The starting design was a 69-residue minibinder set against a putative pre-16S rRNA nuclease from Chloroflexota.

Starting design: NDEDEGEEVDPDPLLALMNDVGKNIGMSREARRRFMREFREEVAEASPANLREMRRNFRLVAIIFPPPQ

Target: MTILCLDVGDRRIGLAVSDPSNLLAIPLGAIRRTRRESDIDAVIRHATERNADRLAVGMPLSLNGRVGPQARKVNSFIQALGRRTSLPIHRVDERFSTAEAERRLRQAGVEPSRERERVDAAAAAVILQEYLDGLKAAERAEQGSQQP

The two are predicted to dock like this:
Amino acid sequence: MTILCLDVGDRRIGLAVSDPSNLLAIPLGAIRRTRRESDIDAVIRHATERNADRLAVGMPLSLNGRVGPQARKVNSFIQALGRRTSLPIHRVDERFSTAEAERRLRQAGVEPSRERERVDAAAAAVILQEYLDGLKAAERAEQGSQQP
Amino acid sequence: NDEDEGEEVDPDPLLALMNDVGKNIGMSREARRRFMREFREEVAEASPANLREMRRNFRLVAIIFPPPQ
């Protein structure tokens, strides 16, 4: 059982996928965006190839949690994607993780303009890892409350 | 050297990198062993081009997920 994660940007969609045990986010690469329909076709193709049973999409909320222009674009993409697949689509708050990821990359001397697709894949992996960690924390809490 | 790029990709560096990332995010040794077994099989079947792309991507992930201080 795997989860495909999308970091939907204006020019590219970063991709990451979970391992079969949902422990580690694995960056895949990026889709170069052209038209919405072909972008969605590519997402569905990746999901099929990886046997994903869930989609996770990073939500670029503003720092105060409000839905800004970029988050509205991502919501529109999710709505279109949802009409083309029966896979559950989960939104993942990315307010702090992707900005921190880019800061760490710049601090290490990585120039995003030269490695944009890999930076996008890495950002998608950060988003997915936070989602996986959240699922694991919720599972442990549920098991602890049920453990006689 | 050009022979390293096109002829055969050594999977050991990628596997070592993935194990390090697993440590950095706090995976237990048992969870890492289970993950690495499955990942090794995937790497063994990957094309050389796919392995190069994965190695480049995970180099960036290792920077993003540094060892805890």

The binder's second and third helices and the loop between them covered the target's Leu23, Leu24 and Ile26. Its fourth helix ran from the target's Pro27 to a helical surface bearing Leu105, Ala108 and Arg118, and just beyond that helix the binder's Phe65 rested on the target's Val126 and Gln129. All structures and binding effects described here, however plausible, were computed rather than measured.

## Step 1: Position 34

Leucine in place of the binder's Arg34 left predicted binding about the same. The arginine, on the third helix, had only grazed the target's Ser21 and Leu23, and the leucine just reached Ser21. This peripheral site seemed to have little use for either charge or a nonpolar surface, and the starting design was retained.

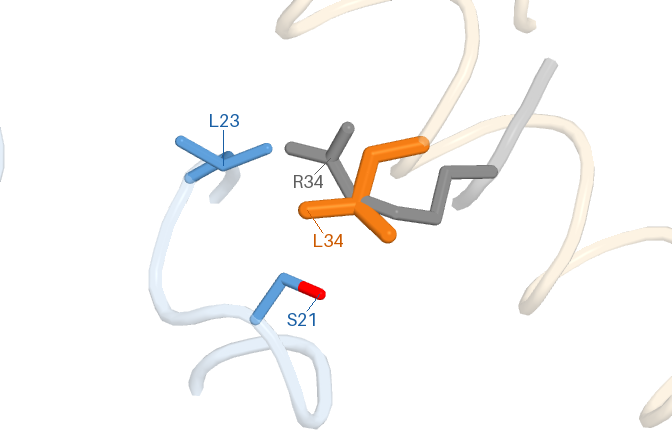
Leucine (orange) in place of Arg34 (gray), with the target's Ser21 and Leu23 in blue. The close-ups each come from a single predicted structure, whose polar contacts are dashed; the text follows the consensus of the predictions, so the two can differ.

## Step 2: Position 56

With glutamate in place of Arg56, predicted binding was much stronger. On the binder's fourth helix, the arginine had lain against the target's Arg118, holding positive charges close together. Glutamate kept that packing with the opposite charge. It came near the target's acidic Glu115, but relief of the repulsion from Arg118 probably outweighed this. The variant became the best design so far.

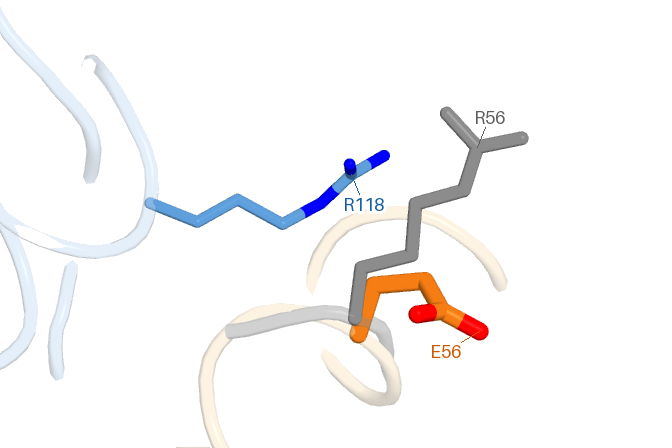
Glutamate in place of Arg56, with the target's Arg118.

## Step 3: Positions 60 and 64

Valine in place of Leu60, together with methionine in place of Ile64, had a large negative predicted effect. Leucine had spanned the target's Leu105, Val110, Arg118 and Val119, whereas the shorter valine reached only Arg118. Methionine kept the backbone hydrogen bond to the target's Arg104 but traded Val126 for Val119 and Ala122. Poorer packing along the fourth helix was a likely cause, though neither change could be blamed alone. Both were dropped.

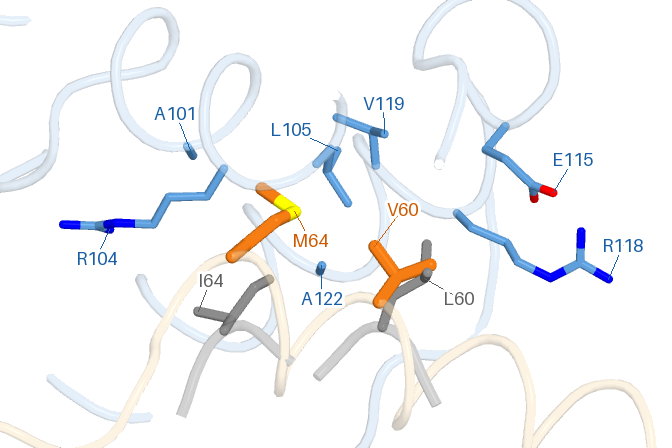
Valine in place of Leu60 and methionine in place of Ile64, with target residues including Arg104, Leu105, Arg118 and Val119.

## Step 4: Position 58

Histidine in place of Phe58 weakened predicted binding. From the fourth helix, the phenyl ring had covered the target's Leu24, Ile26 and Pro27, and histidine held on to Ile26 alone. A smaller, more polar ring presumably suited this nonpolar patch less well, and phenylalanine stayed.

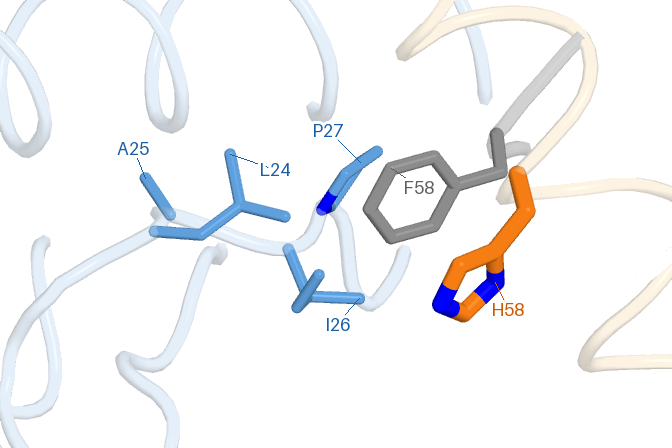
Histidine in place of Phe58, with the target's Leu24, Ala25, Ile26 and Pro27.

## Step 5: Position 53

The predicted effect of arginine in place of Glu53 was negative. In the best design so far, this fourth-helix glutamate formed a salt bridge with the target's Arg118. Arginine gave that up and merely brushed the target's Leu28. The binder's Glu56 took over the pairing with Arg118, apparently without making up for the charge reversal, and the change was set aside.

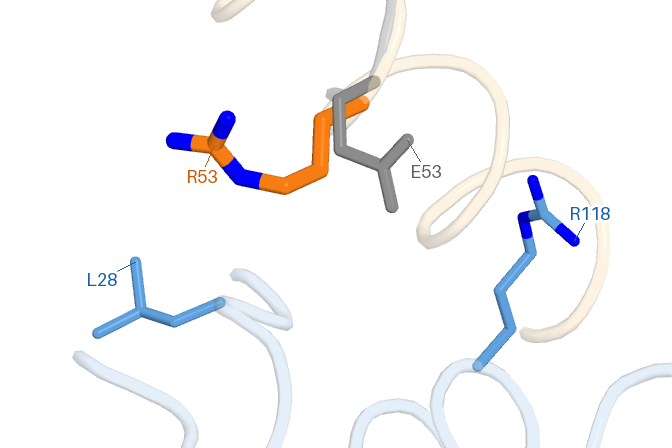
Arginine in place of Glu53, with the target's Leu28 and Arg118.

## Step 6: Position 57

Valine in place of Asn57 gave weaker predicted binding. Asparagine had rested on the target's Pro27 and made a hydrogen bond to the backbone of Leu28. Valine touched the target's Pro27, Arg118 and Ala121, but its side chain could not form a hydrogen bond. The added packing seemed not to repay that loss, so asparagine was kept.

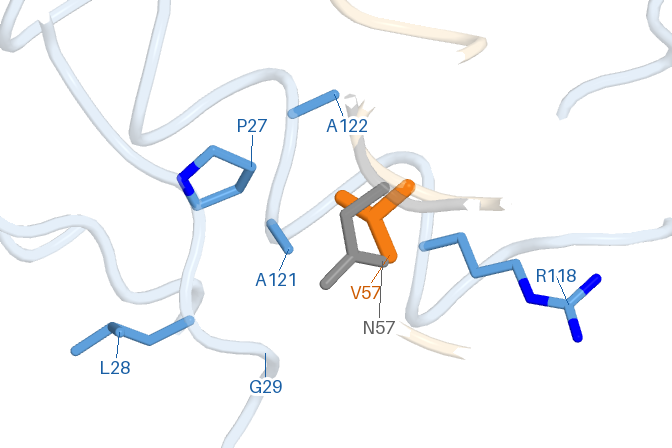
Valine in place of Asn57, with target residues including Pro27, Leu28, Arg118 and Ala121.

## Step 7: Position 63

With methionine in place of Ile63, predicted binding was far weaker. Near the end of the fourth helix, isoleucine had sat against the target's Leu105 and Ala108. Methionine kept Ala108 but moved from Leu105 to Val110. Since both side chains are nonpolar, the result suggested that the branched shape and its fit to the target's Leu105 mattered. Isoleucine remained.

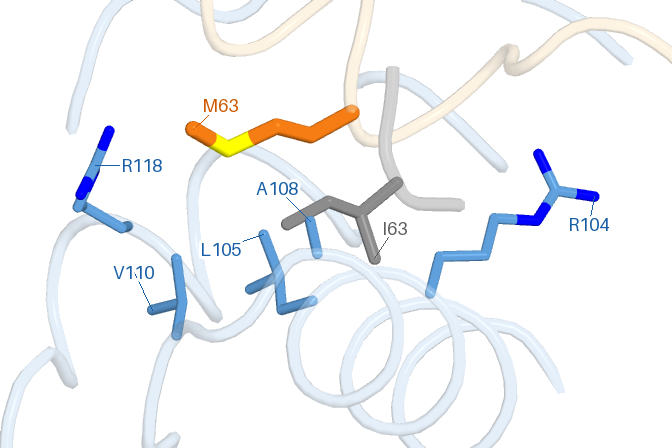
Methionine in place of Ile63, with target residues including Leu105, Ala108 and Val110.

## Step 8: Position 65

Valine in place of Phe65 had a strongly negative predicted effect. From the loop after the fourth helix, the ring had lain across the target's Val126 and Gln129. Valine still met Val126 but fell short of Gln129, probably leaving too much of this surface uncovered. The change was discarded.

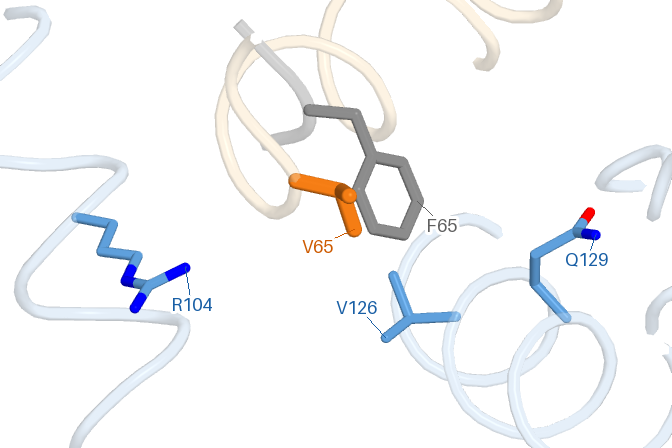
Valine in place of Phe65, with the target's Arg104, Val126 and Gln129.

## Step 9: Position 31

Predicted binding was essentially unchanged with leucine in place of Ala31. Both side chains leaned from the third helix onto the target's Leu23, and the larger one found no further partner. Extra nonpolar bulk appeared to offer little here, and it was not carried forward.

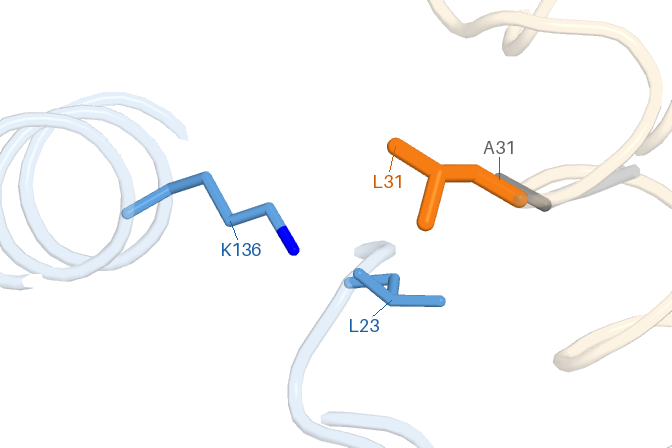
Leucine in place of Ala31, with the target's Leu23 and Lys136.

## Step 10: Position 38

Histidine in place of Glu38 strengthened predicted binding. The third-helix glutamate had touched the target's Pro20 and hydrogen-bonded to Ser21, but it also sat close to the negative charge of Asp19. Histidine kept only the Pro20 contact. Removing the repulsion plausibly counted for more than losing both the hydrogen bond and a salt bridge between the binder's Glu42 and the target's Arg50. This became the best design so far.

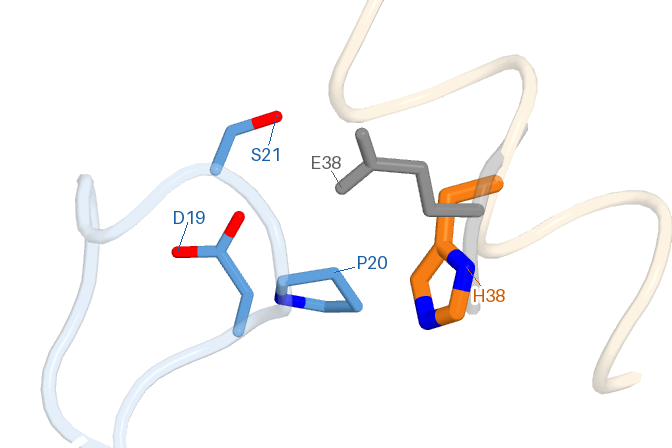
Histidine in place of Glu38, with the target's Asp19, Pro20 and Ser21.

## Step 11: Positions 31 and 59

Glutamate in place of Ala31 and histidine in place of Arg59 together had a positive predicted effect. Glutamate stayed against the target's Leu23 and added a salt bridge to Lys136. On the fourth helix, arginine had skimmed the target's Val110 and Glu115, while histidine made no lasting contact. The new bridge could have helped, as could having less positive charge near the target's Arg118, but the step did not separate them. Both changes were carried forward.

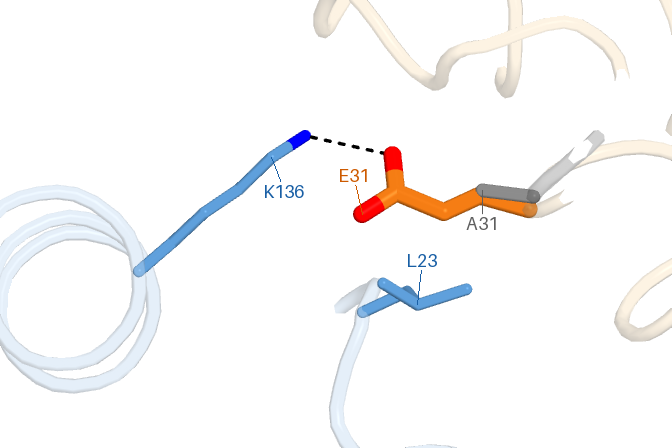
Glutamate in place of Ala31, with the target's Leu23 and Lys136.

## Step 12: Positions 39 and 63

With glutamate in place of Phe39 and asparagine in place of Ile63, predicted binding was much weaker. Phenylalanine had contacted the target's Asp19 and Ile26, and glutamate engaged neither. Isoleucine had met the target's Arg104, Leu105 and Ala108, of which asparagine kept only Ala108. The loss of Leu105 echoed step 7, although an acid near the target's Asp19 may also have been costly. Neither change was kept.

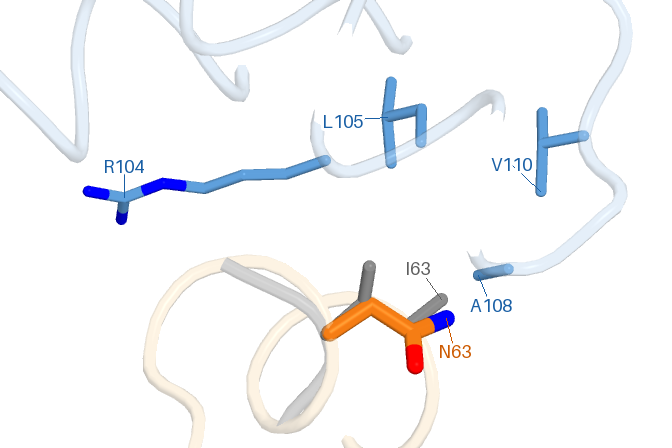
Asparagine in place of Ile63, with the target's Arg104, Leu105, Ala108 and Val110.

## Step 13: Position 65

The predicted effect of methionine in place of Phe65 was large and negative. The ring by now bridged the target's Leu24, Val126 and Gln129, whereas methionine lay against Ala125 and Gln129. Taken with the valine of step 8, this suggested that the site needed a broad, rigid aromatic face and that reaching Gln129 was not enough. Phenylalanine was retained.

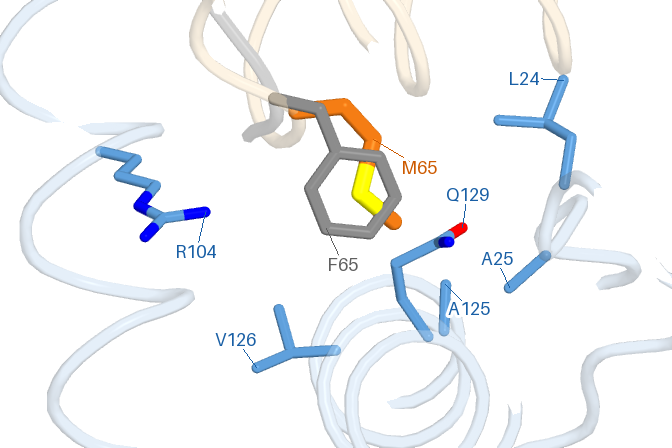
Methionine in place of Phe65, with target residues including Leu24, Ala125, Val126 and Gln129.

## Step 14: Position 61

Alanine in place of Val61 made predicted binding stronger. Valine had touched the target's Leu24 and Pro27, and alanine touched only Pro27. Meanwhile the binder's Phe65 left the target's Val126 and gained Ala25 and Ala125. The smaller residue on the fourth helix may have given the neighboring ring room to settle. The variant became the best design so far.

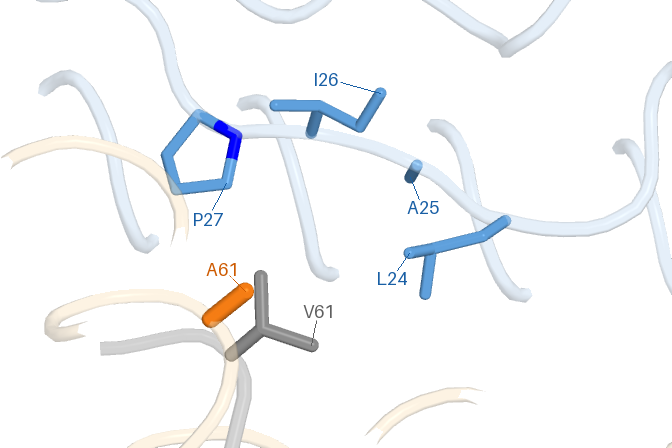
Alanine in place of Val61, with the target's Leu24, Ala25, Ile26 and Pro27.

## Step 15: Position 31

Glutamine in place of Glu31 was about neutral in its predicted effect. It preserved the contact with the target's Leu23 and lost the salt bridge to Lys136. That bridge therefore seemed to contribute little, which cautioned against crediting it with the gain in step 11. Glutamate stayed in the design.

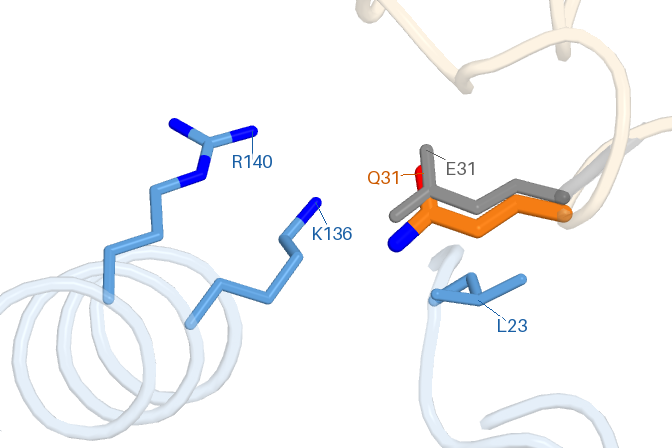
Glutamine in place of Glu31, with the target's Leu23, Lys136 and Arg140.

## Step 16: Position 64

Phenylalanine in place of Ile64 greatly weakened predicted binding. Like isoleucine, it lay against the target's Arg104 and Ala122 and kept the backbone hydrogen bond to Arg104, and it also reached Ala101, Leu105 and Val126. These wider contacts did not explain the result. Crowding was one possibility, since the binder's Phe65 lost touch with the target's Ala25. Isoleucine was kept.

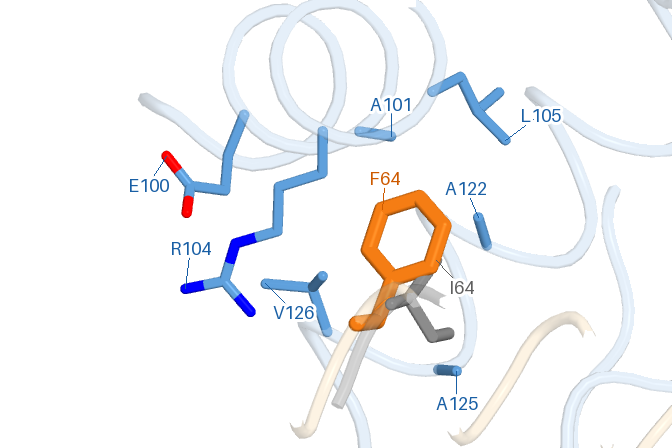
Phenylalanine in place of Ile64, with target residues including Ala101, Arg104, Leu105, Ala122 and Val126.

## Step 17: Position 39

With methionine in place of Phe39, predicted binding hardly moved. The ring's packing against the target's Asp19 and Ile26 gave way to glancing contact with Asp19 and Pro20, while the binder's His38 gained a hydrogen bond to the target's Ser21. Either the ring was dispensable or the new bond offset its loss. The change was not adopted.

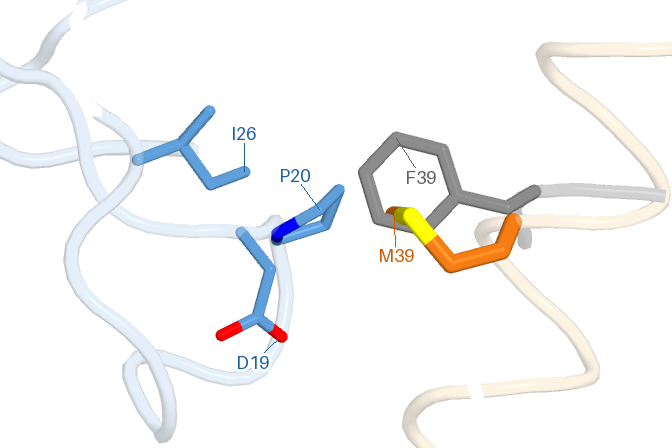
Methionine in place of Phe39, with the target's Asp19, Pro20 and Ile26.

## The resulting design

The best design overall came from step 14, and its predicted binding was much stronger than that of the start. It carried glutamate in place of Ala31, histidine in place of Glu38, glutamate in place of Arg56, histidine in place of Arg59 and alanine in place of Val61.

Final design: NDEDEGEEVDPDPLLALMNDVGKNIGMSREERRRFMRHFREEVAEASPANLREMRENFHLAAIIFPPPQ

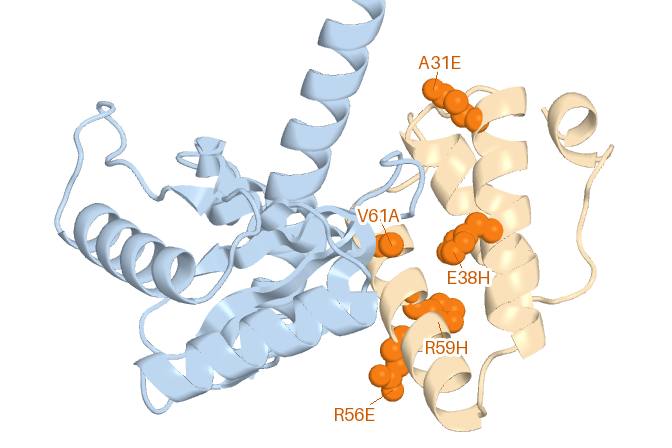
The whole final complex, with the target in pale blue, the binder in pale orange and the side chains that differ from the start as orange spheres.

The predictions favored an interface carried by closely fitted nonpolar side chains on the binder's fourth helix and the loop after it: phenylalanine at 58 and 65, isoleucine at 63 and 64, and a small alanine at 61. Leucine at 60 probably belonged with them, although it was changed only as part of a pair. Asparagine was preferred to valine at 57, perhaps because it could hydrogen-bond to the target's backbone.

Around this core, the predictions favored acidic residues at binder positions 53 and 56, near the target's Arg118 and Arg50, and histidine over glutamate at 38, beside the target's Asp19. Binder positions 31, 34 and 39 tolerated the single changes tried. The features to avoid were positive charge facing the target's Arg118, negative charge beside its Asp19, and core replacements that preserved nonpolar character but spoiled the fit, such as methionine at 63 or 65, valine at 65 or a bulky ring at 64.